Side-chain recognition between a nanobody and a Microvirga histidine kinase

Target, a histidine kinase sequence from Microvirga: MTDSALAQTIKERIEAVKKVVNLLAQAGRGDDLHDLRVLLINTMGLLKRDPGTEAAVDDLYAAAAVLVKDASSGISPSARSLRILLSASDRFCSRLVAAVERIEPAEPEPRFKGLEAAYAVQLERFSLNADLDPVGQVA

Starting nanobody, numbered sequentially along the chain: QLQLVESGGGLVQAGGSLRLSCTASGSALEMGWFRQGPGKEREFVASINAKNQKTFYVDSVKGRFTISRDNAKNTLYLQMNSLKSEDTAVYYCAARQVVVRIWWEHWGKGTRVTVSS

This is the structural model for those sequences.
């Protein structure tokens, strides 16, 4: 797989993870947990071994499993379990974003006046930090 | 170091059957099959957990493929029935040894399956 094709595949996996996590957060369905597991297994197969990413994906799956177990017992998700799920999703997706950046850096051409523009573009792309509470912050 | 050796690949007509084998050099907590079709990324097919015997299949193979394990021979099997041309791929055996994780640590070299029309 070419570097460009690999980067695009990872970008698609980021969006797929966000979509399935949002569905799980809404309803906690077992079919969505099944889809998440397959998605995560296949996504990890695209990446080099990295203990931080491996911990993040395990945390994400564990958090999703708790929500599904509770939903199957008629228990609505707590604010805490939703925060844990979304935080784990954000941490894992941040690892995927970093992997894409190593393959296809999005930096503009470096110049003194261009340095402000480069920071503004990166901040705009990853403004999730500004929108999240401390528990849900993304690095 | 856990070693995984696949066998049983070959050429088969659509609608036919094949059984893949994977011999492991040691024990694993979970074993599974992945496949990589021409020009495609490697994808998960099926897994079996040695502790609770729970199986897990991707939807496209459910009802057609059966994963099983012979603990005495330390051998993983994939029975593939009702084969379709889209099942054409290199099939890889994979294993996890200690903790139930999404990440898969050990991989075989693969065995080729070709399904002709």
């Amino acid at each position: 797989m070419t570097d460009s094709a690999l980067a695009q595949t990872i970008k698609e996996r980021i969006e797929a993870v966000k979509k399935v996590v949002n569905l799980l957060a809404q309803a906690g369905r077992g079919d969505d947990l099944h889809d998440l597991r397959v998605l995560l297994i296949n996504t990890m197969g695209l990446l080099k071994r990295d203990p931080g990413t491996e911990a993040a994906v395990d945390d994400l799956y564990a958090a999703a499993a708790v929500l599904v177990k509770d939903a199957s017992s008629g228990i609505s998700p707590s604010a805490r379990s939703l925060r844990i799920l979304l935080s784990a999703s954000d941490r894992f997706c941040s690892r995927l974003v970093a992997a894409v950046e190593r393959i296809e850096p999005a930096e503009p051409e470096p110049r003194f006046k261009g340095l402000e523009a480069a920071y503004a573009v990166q901040l705009e792309r990853f403004s999730l930090n500004a929108d999240l509470d401390p528990v849900g912050q993304v690095a | 170091q856990l070693q995984l050796v696949e066998s049983g690949g070959g050429l088969v007509q659509a609608g036919g059957s094949l059984r893949l084998s994977c011999t492991a050099s040691g024990s694993a907590l979970e074993m599974g099959w992945f496949r990589q079709g021409p020009g495609k990324e490697r994808e998960f097919v099926a897994s079996i957990n040695a502790k609770n015997q729970k199986t897990f299949y991707v939807d496209s193979v459910k009802g057609r493929f059966t994963i099983s394990r012979d603990n005495a021979k330390n051998t993983l099997y994939l029975q593939m029935n009702s084969l379709k041309s889209e099942d054409t791929a290199v099939y890889y055996c994979a294993a996890r040894q200690v903790v139930v994780r999404i990440w898969w640590e050990h991989w075989g070299k693969g065995t080729r399956v070709t399904v002709s029309s």

All structures and effects on binding described here are computed predictions, not measurements.

Candidate 1. The binder receives V98G and R101S. V98 has no lasting target contact, while R101 forms salt bridges with target E54 and D58. Predicted binding after these edits is far better than that of the start, and this becomes the running best. G98 also lacks a steady contact, but S101 rests against target R37 and hydrogen-bonds to it. A small polar residue may fit here more easily than arginine, although neither edit can be credited alone.

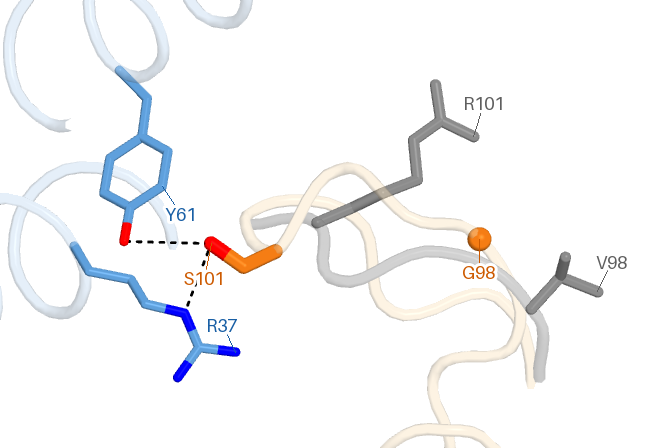
V98G and R101S near target R37 and Y61, with the old binder overlaid on the new pose, old side chains in gray, new in orange and target residues in blue. Throughout, dashed lines are the polar contacts of just the one model drawn; a bond that most other predictions lack is treated as absent in the text.

Candidate 2. E30H replaces the binder glutamate that forms a salt bridge with target R37. Owing to this edit, the modelled complex weakens greatly. H30 finds no steady partner, the binder shifts, and its S101 loses a backbone hydrogen bond to target R37. A mostly neutral histidine probably cannot replace the charge pair that positions the binder.

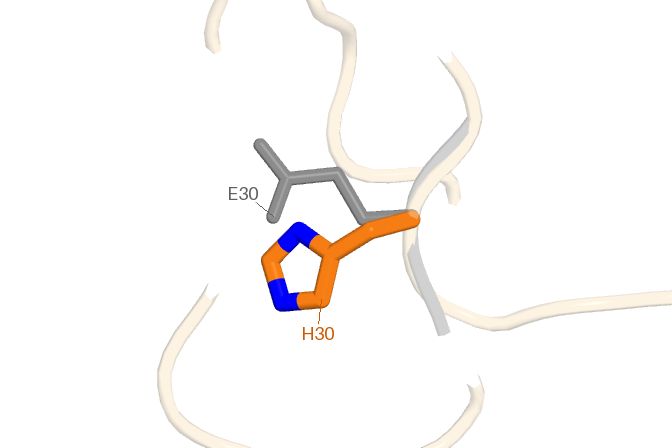
E30H, with the old binder overlaid on the new pose and no target residue near enough to draw.

Candidate 3. V100E changes a binder valine that lies against target D58. In silico, the variant's affinity declines steeply relative to the running best. No reliable bound arrangement emerges, so new contacts cannot be assigned. Repulsion between the added carboxylate and target D58 is a plausible cause.

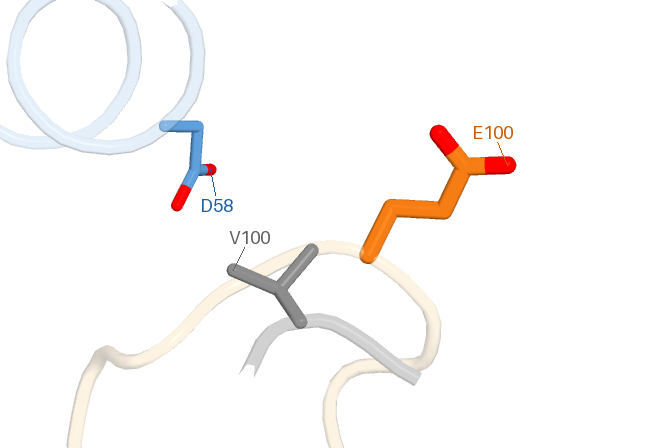
V100E beside target D58.

Candidate 4. W104M exchanges a binder tryptophan that rests on target I41. If this edit were made, binding would probably be severely compromised. The binder can no longer be placed on the target with confidence. The broad, rigid indole may support the binding loop in a way that flexible methionine cannot.

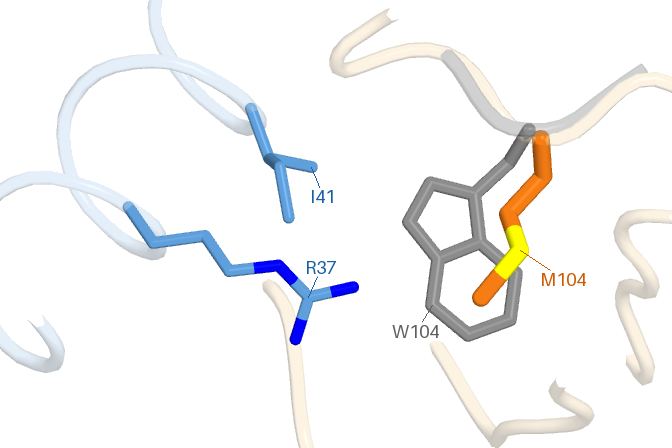
W104M near target R37 and I41, with the variant overlaid on the earlier pose.

Candidate 5. S101I replaces the binder serine that touches and hydrogen-bonds to target R37. Computed binding after the edit is far worse than that of the running best. I101 keeps only the backbone hydrogen bond to that arginine and leans on target Y61, while binder V100 moves from target D58 to E54. The position seems ill suited to a bulkier side chain without a hydroxyl.

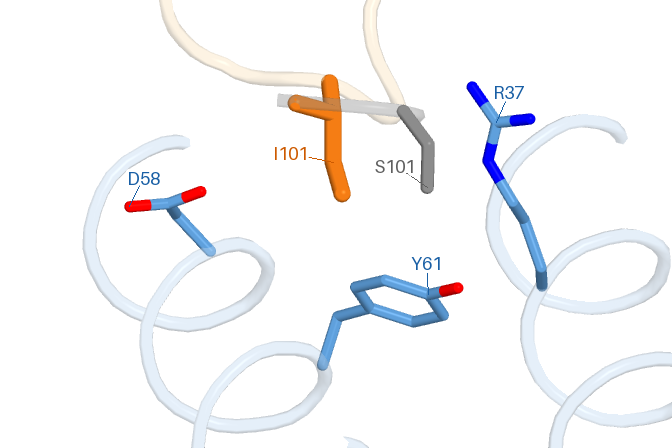
S101I among target R37, D58 and Y61.

Candidate 6. E30R and I102L are made together. Binder E30 pairs with target R37, and binder I102 sits against target R37, L40, I41, V57 and Y61. Owing to the two edits, the predicted complex weakens. R30 brings a positive charge close to target R37, and L102 loses that arginine while keeping its other partners. The pose shifts, and binder S101 gives up its backbone hydrogen bond to the same residue. Charge repulsion is a likely contributor, but its effect cannot be separated from the leucine's.

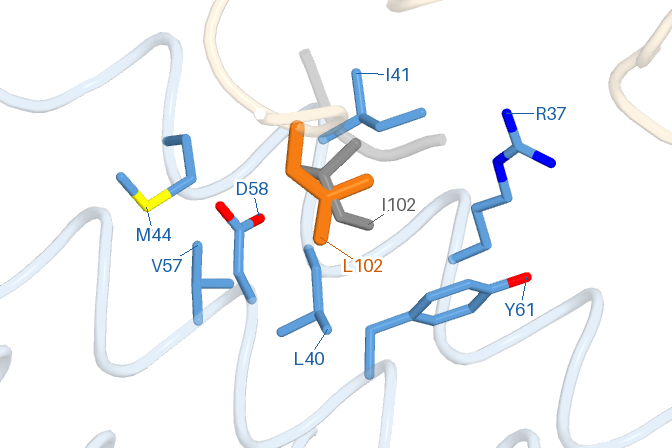
I102L among target R37, L40, I41, V57 and Y61.

Candidate 7. V100H puts an imidazole in place of the binder valine touching target D58. In silico, affinity improves greatly, and the variant becomes the running best. H100 lies against target E54 and D58 and hydrogen-bonds to the latter, which also gains a backbone hydrogen bond with binder S101. A flat ring with no negative charge probably covers this acidic stretch of helix better than valine does.

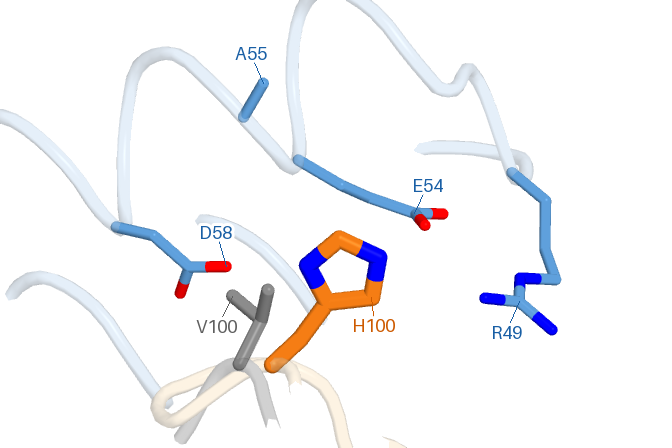
V100H near target R49, E54, A55 and D58, with the old binder overlaid on the new pose.

Candidate 8. W104I replaces a binder tryptophan that now only grazes target I41. With this edit, binding would probably be much poorer. I104 does settle against target I41, but the pose moves, and binder F44 loses both its contact with that residue and its backbone hydrogen bond to target N42. Tryptophan may therefore matter more for the shape of the binding surface than for direct contact.

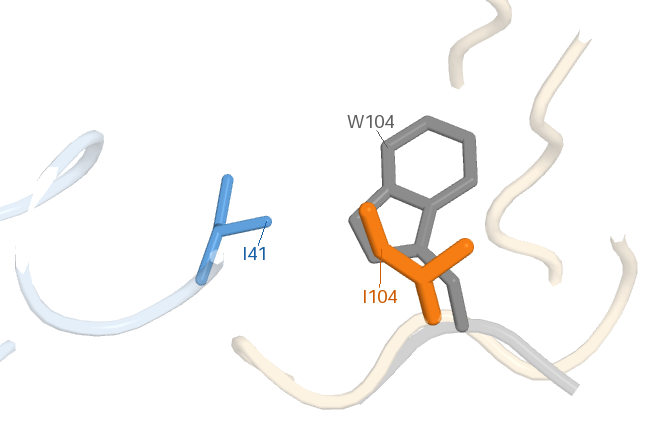
W104I beside target I41.

Candidate 9. S101G and I102V shorten two adjacent binder residues. S101 has a backbone hydrogen bond to target D58, and I102 contacts target L40, I41, M44, V57 and Y61. Binding after these edits is predicted to be worse than that of the running best. G101 makes its backbone hydrogen bond to target R37 instead, and V102 no longer reaches target M44. A looser loop, a less well filled hydrophobic patch, or both could be responsible.

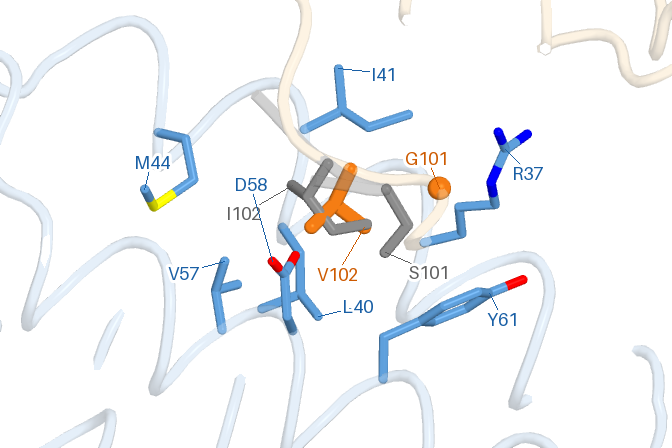
S101G and I102V near target R37, L40, I41, M44, V57, D58 and Y61.

Candidate 10. F56W enlarges a binder ring that lies across target H34, R37 and V38. Owing to the edit, the computed complex weakens. W56 keeps the first two partners but loses target V38, which binder F44 now touches, and binder S101 loses its backbone hydrogen bond to target D58. The indole appears to match this helical surface less closely than a phenyl ring.

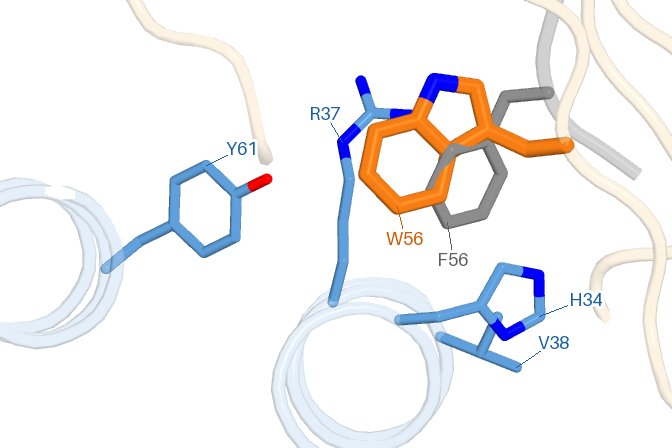
F56W near target H34, R37, V38 and Y61.

Candidate 11. F56Y and W103F alter two binder aromatics, the first touching target H34, R37 and V38, the second target M44, R49 and E54. In silico, the variant's affinity falls below that of the running best. Y56 retains only target H34, F103 loses target M44, and the backbone hydrogen bond between binder S101 and target D58 disappears. The added hydroxyl may displace one ring while the other spans less surface, though their separate costs are unknown.

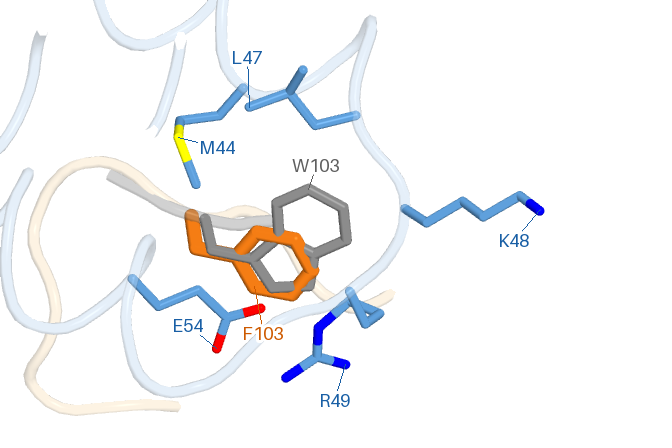
W103F among target M44, L47, K48, R49 and E54.

Candidate 12. E30D removes one methylene from the binder acid paired with target R37. Were this edit made, binding would be expected to suffer badly. The prediction yields no dependable pose to inspect. Since the charge is unchanged, the salt bridge probably needs the reach of glutamate.

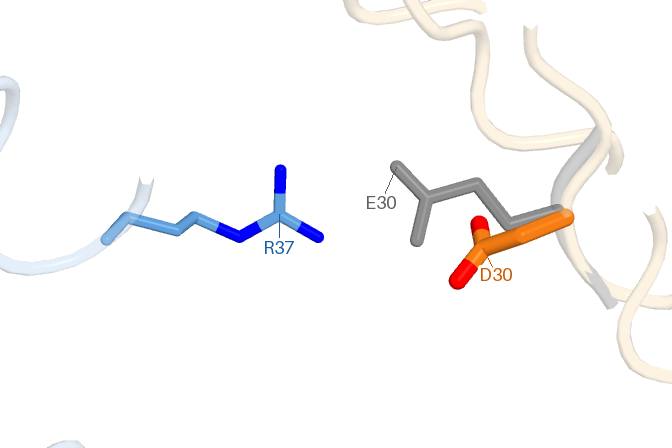
E30D beside target R37, with the variant overlaid on the earlier pose.

Candidate 13. I102F changes the binder isoleucine seated on target L40, I41, M44, V57 and Y61. Modelled binding after the edit is better than that of the running best, and the edit is carried forward. F102 trades target M44 for R37 and keeps the rest. Binder E105 gains a salt bridge with target R49, and binder R96 is no longer near the like charge of target R37, although binder H100 packs less against target D58. The ring may fill the hydrophobic patch better, with the improved charge arrangement also contributing.

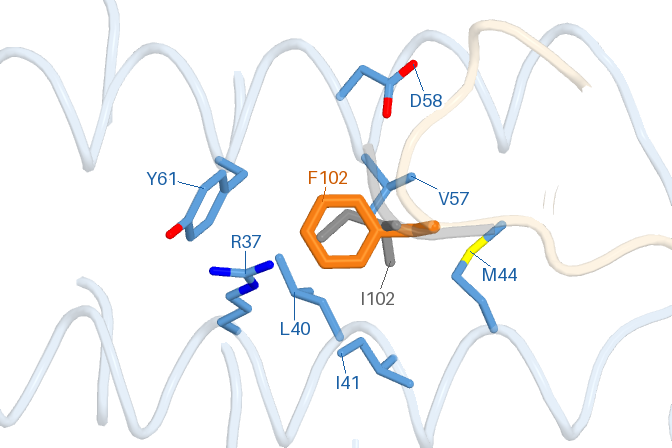
I102F among target R37, L40, I41, M44, V57 and Y61.

Candidate 14. F56H and F102L replace two binder phenylalanines, one on target H34, R37 and V38, the other on target R37 and the adjoining hydrophobic patch. Owing to this pair, the predicted complex weakens sharply. H56 merely brushes target R37, L102 loses it, and the salt bridge from binder E105 to target R49 breaks. Reduced packing around target R37 is a likely cause, but neither edit is tested alone.

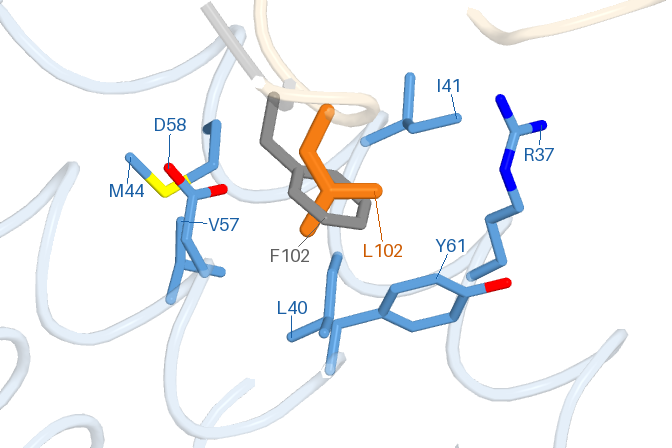
F102L among target R37, L40, I41, V57 and Y61.

Candidate 15. H100Y exchanges the binder histidine that touches target E54 and A55 and hydrogen-bonds to target D58. In silico, affinity is on par with the running best, which stays unchanged. Y100 keeps the packing without the hydrogen bond, and binder W103 adds a contact with target L47. This suggests that the ring matters more than the bond.

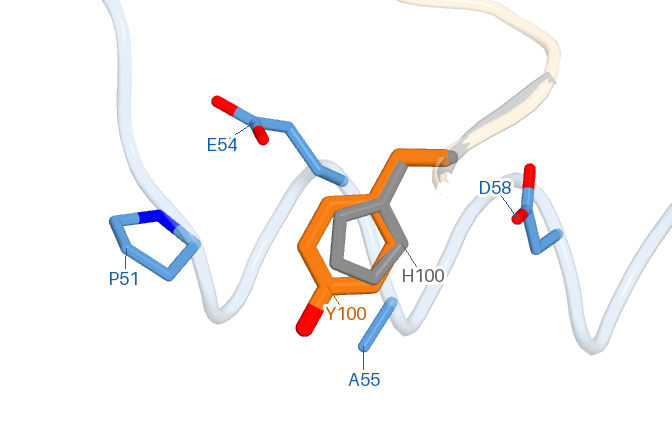
H100Y near target P51, E54, A55 and D58.

Candidate 16. L29Y accompanies H100F. Binder L29 has no persistent target contact, while binder H100 rests on target E54 and A55 and hydrogen-bonds to target D58. If both edits were made, binding would probably be about the same, and neither is kept. Y29 finds no steady partner, and F100 preserves only the packing. Unless the edits offset each other, an aromatic ring again seems sufficient at position 100.

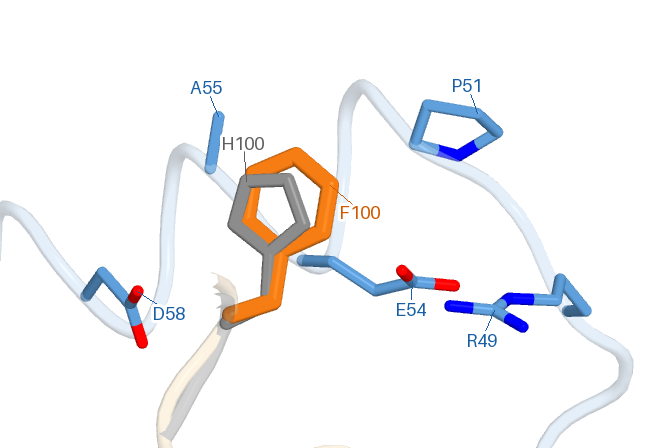
H100F near target R49, P51, E54, A55 and D58.

The best design overall is candidate 13, which carries V98G, V100H, R101S and I102F. Its interface is modelled with confidence, and its predicted binding is far better than that of the start.

Final nanobody: QLQLVESGGGLVQAGGSLRLSCTASGSALEMGWFRQGPGKEREFVASINAKNQKTFYVDSVKGRFTISRDNAKNTLYLQMNSLKSEDTAVYYCAARQGVHSFWWEHWGKGTRVTVSS

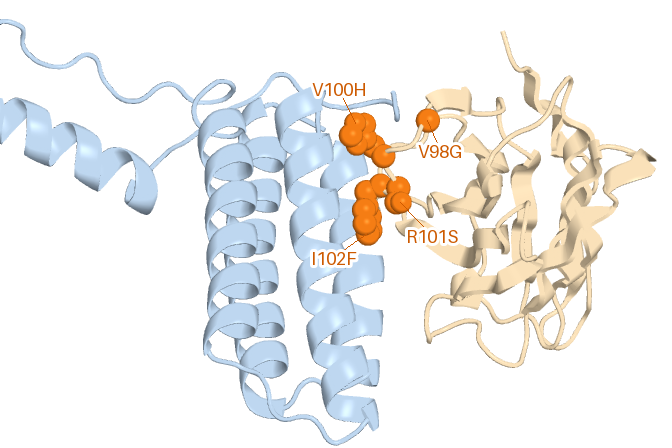
The whole final complex, with the target in pale blue, the binder in pale orange and side chains that differ from the start as orange spheres.

The predictions favor a binder that surrounds target R37 and covers the hydrophobic helix faces beside it. Glutamate at binder position 30 supplies both the charge and the length to pair with that arginine. Phenylalanine suits position 56, over target H34, R37 and V38, and position 102, over target R37, L40, I41, V57 and Y61. Along the acidic stretch at target E54 and D58, the preferred binder residues are a ring at 100, whether histidine, tyrosine or probably phenylalanine, and a small serine at 101. Tryptophan is favored at 104, apparently as structural support, and at 103, where the evidence comes only from a paired edit.

The predictions disfavor shortening or removing the binder's acid at 30, adding an acid at 100, placing bulk at 101, enlarging the ring at 56, and making 104 aliphatic. Opposite charges alone are an unreliable guide for this target, since a side chain seems also to need the length and shape that let its neighbors stay seated.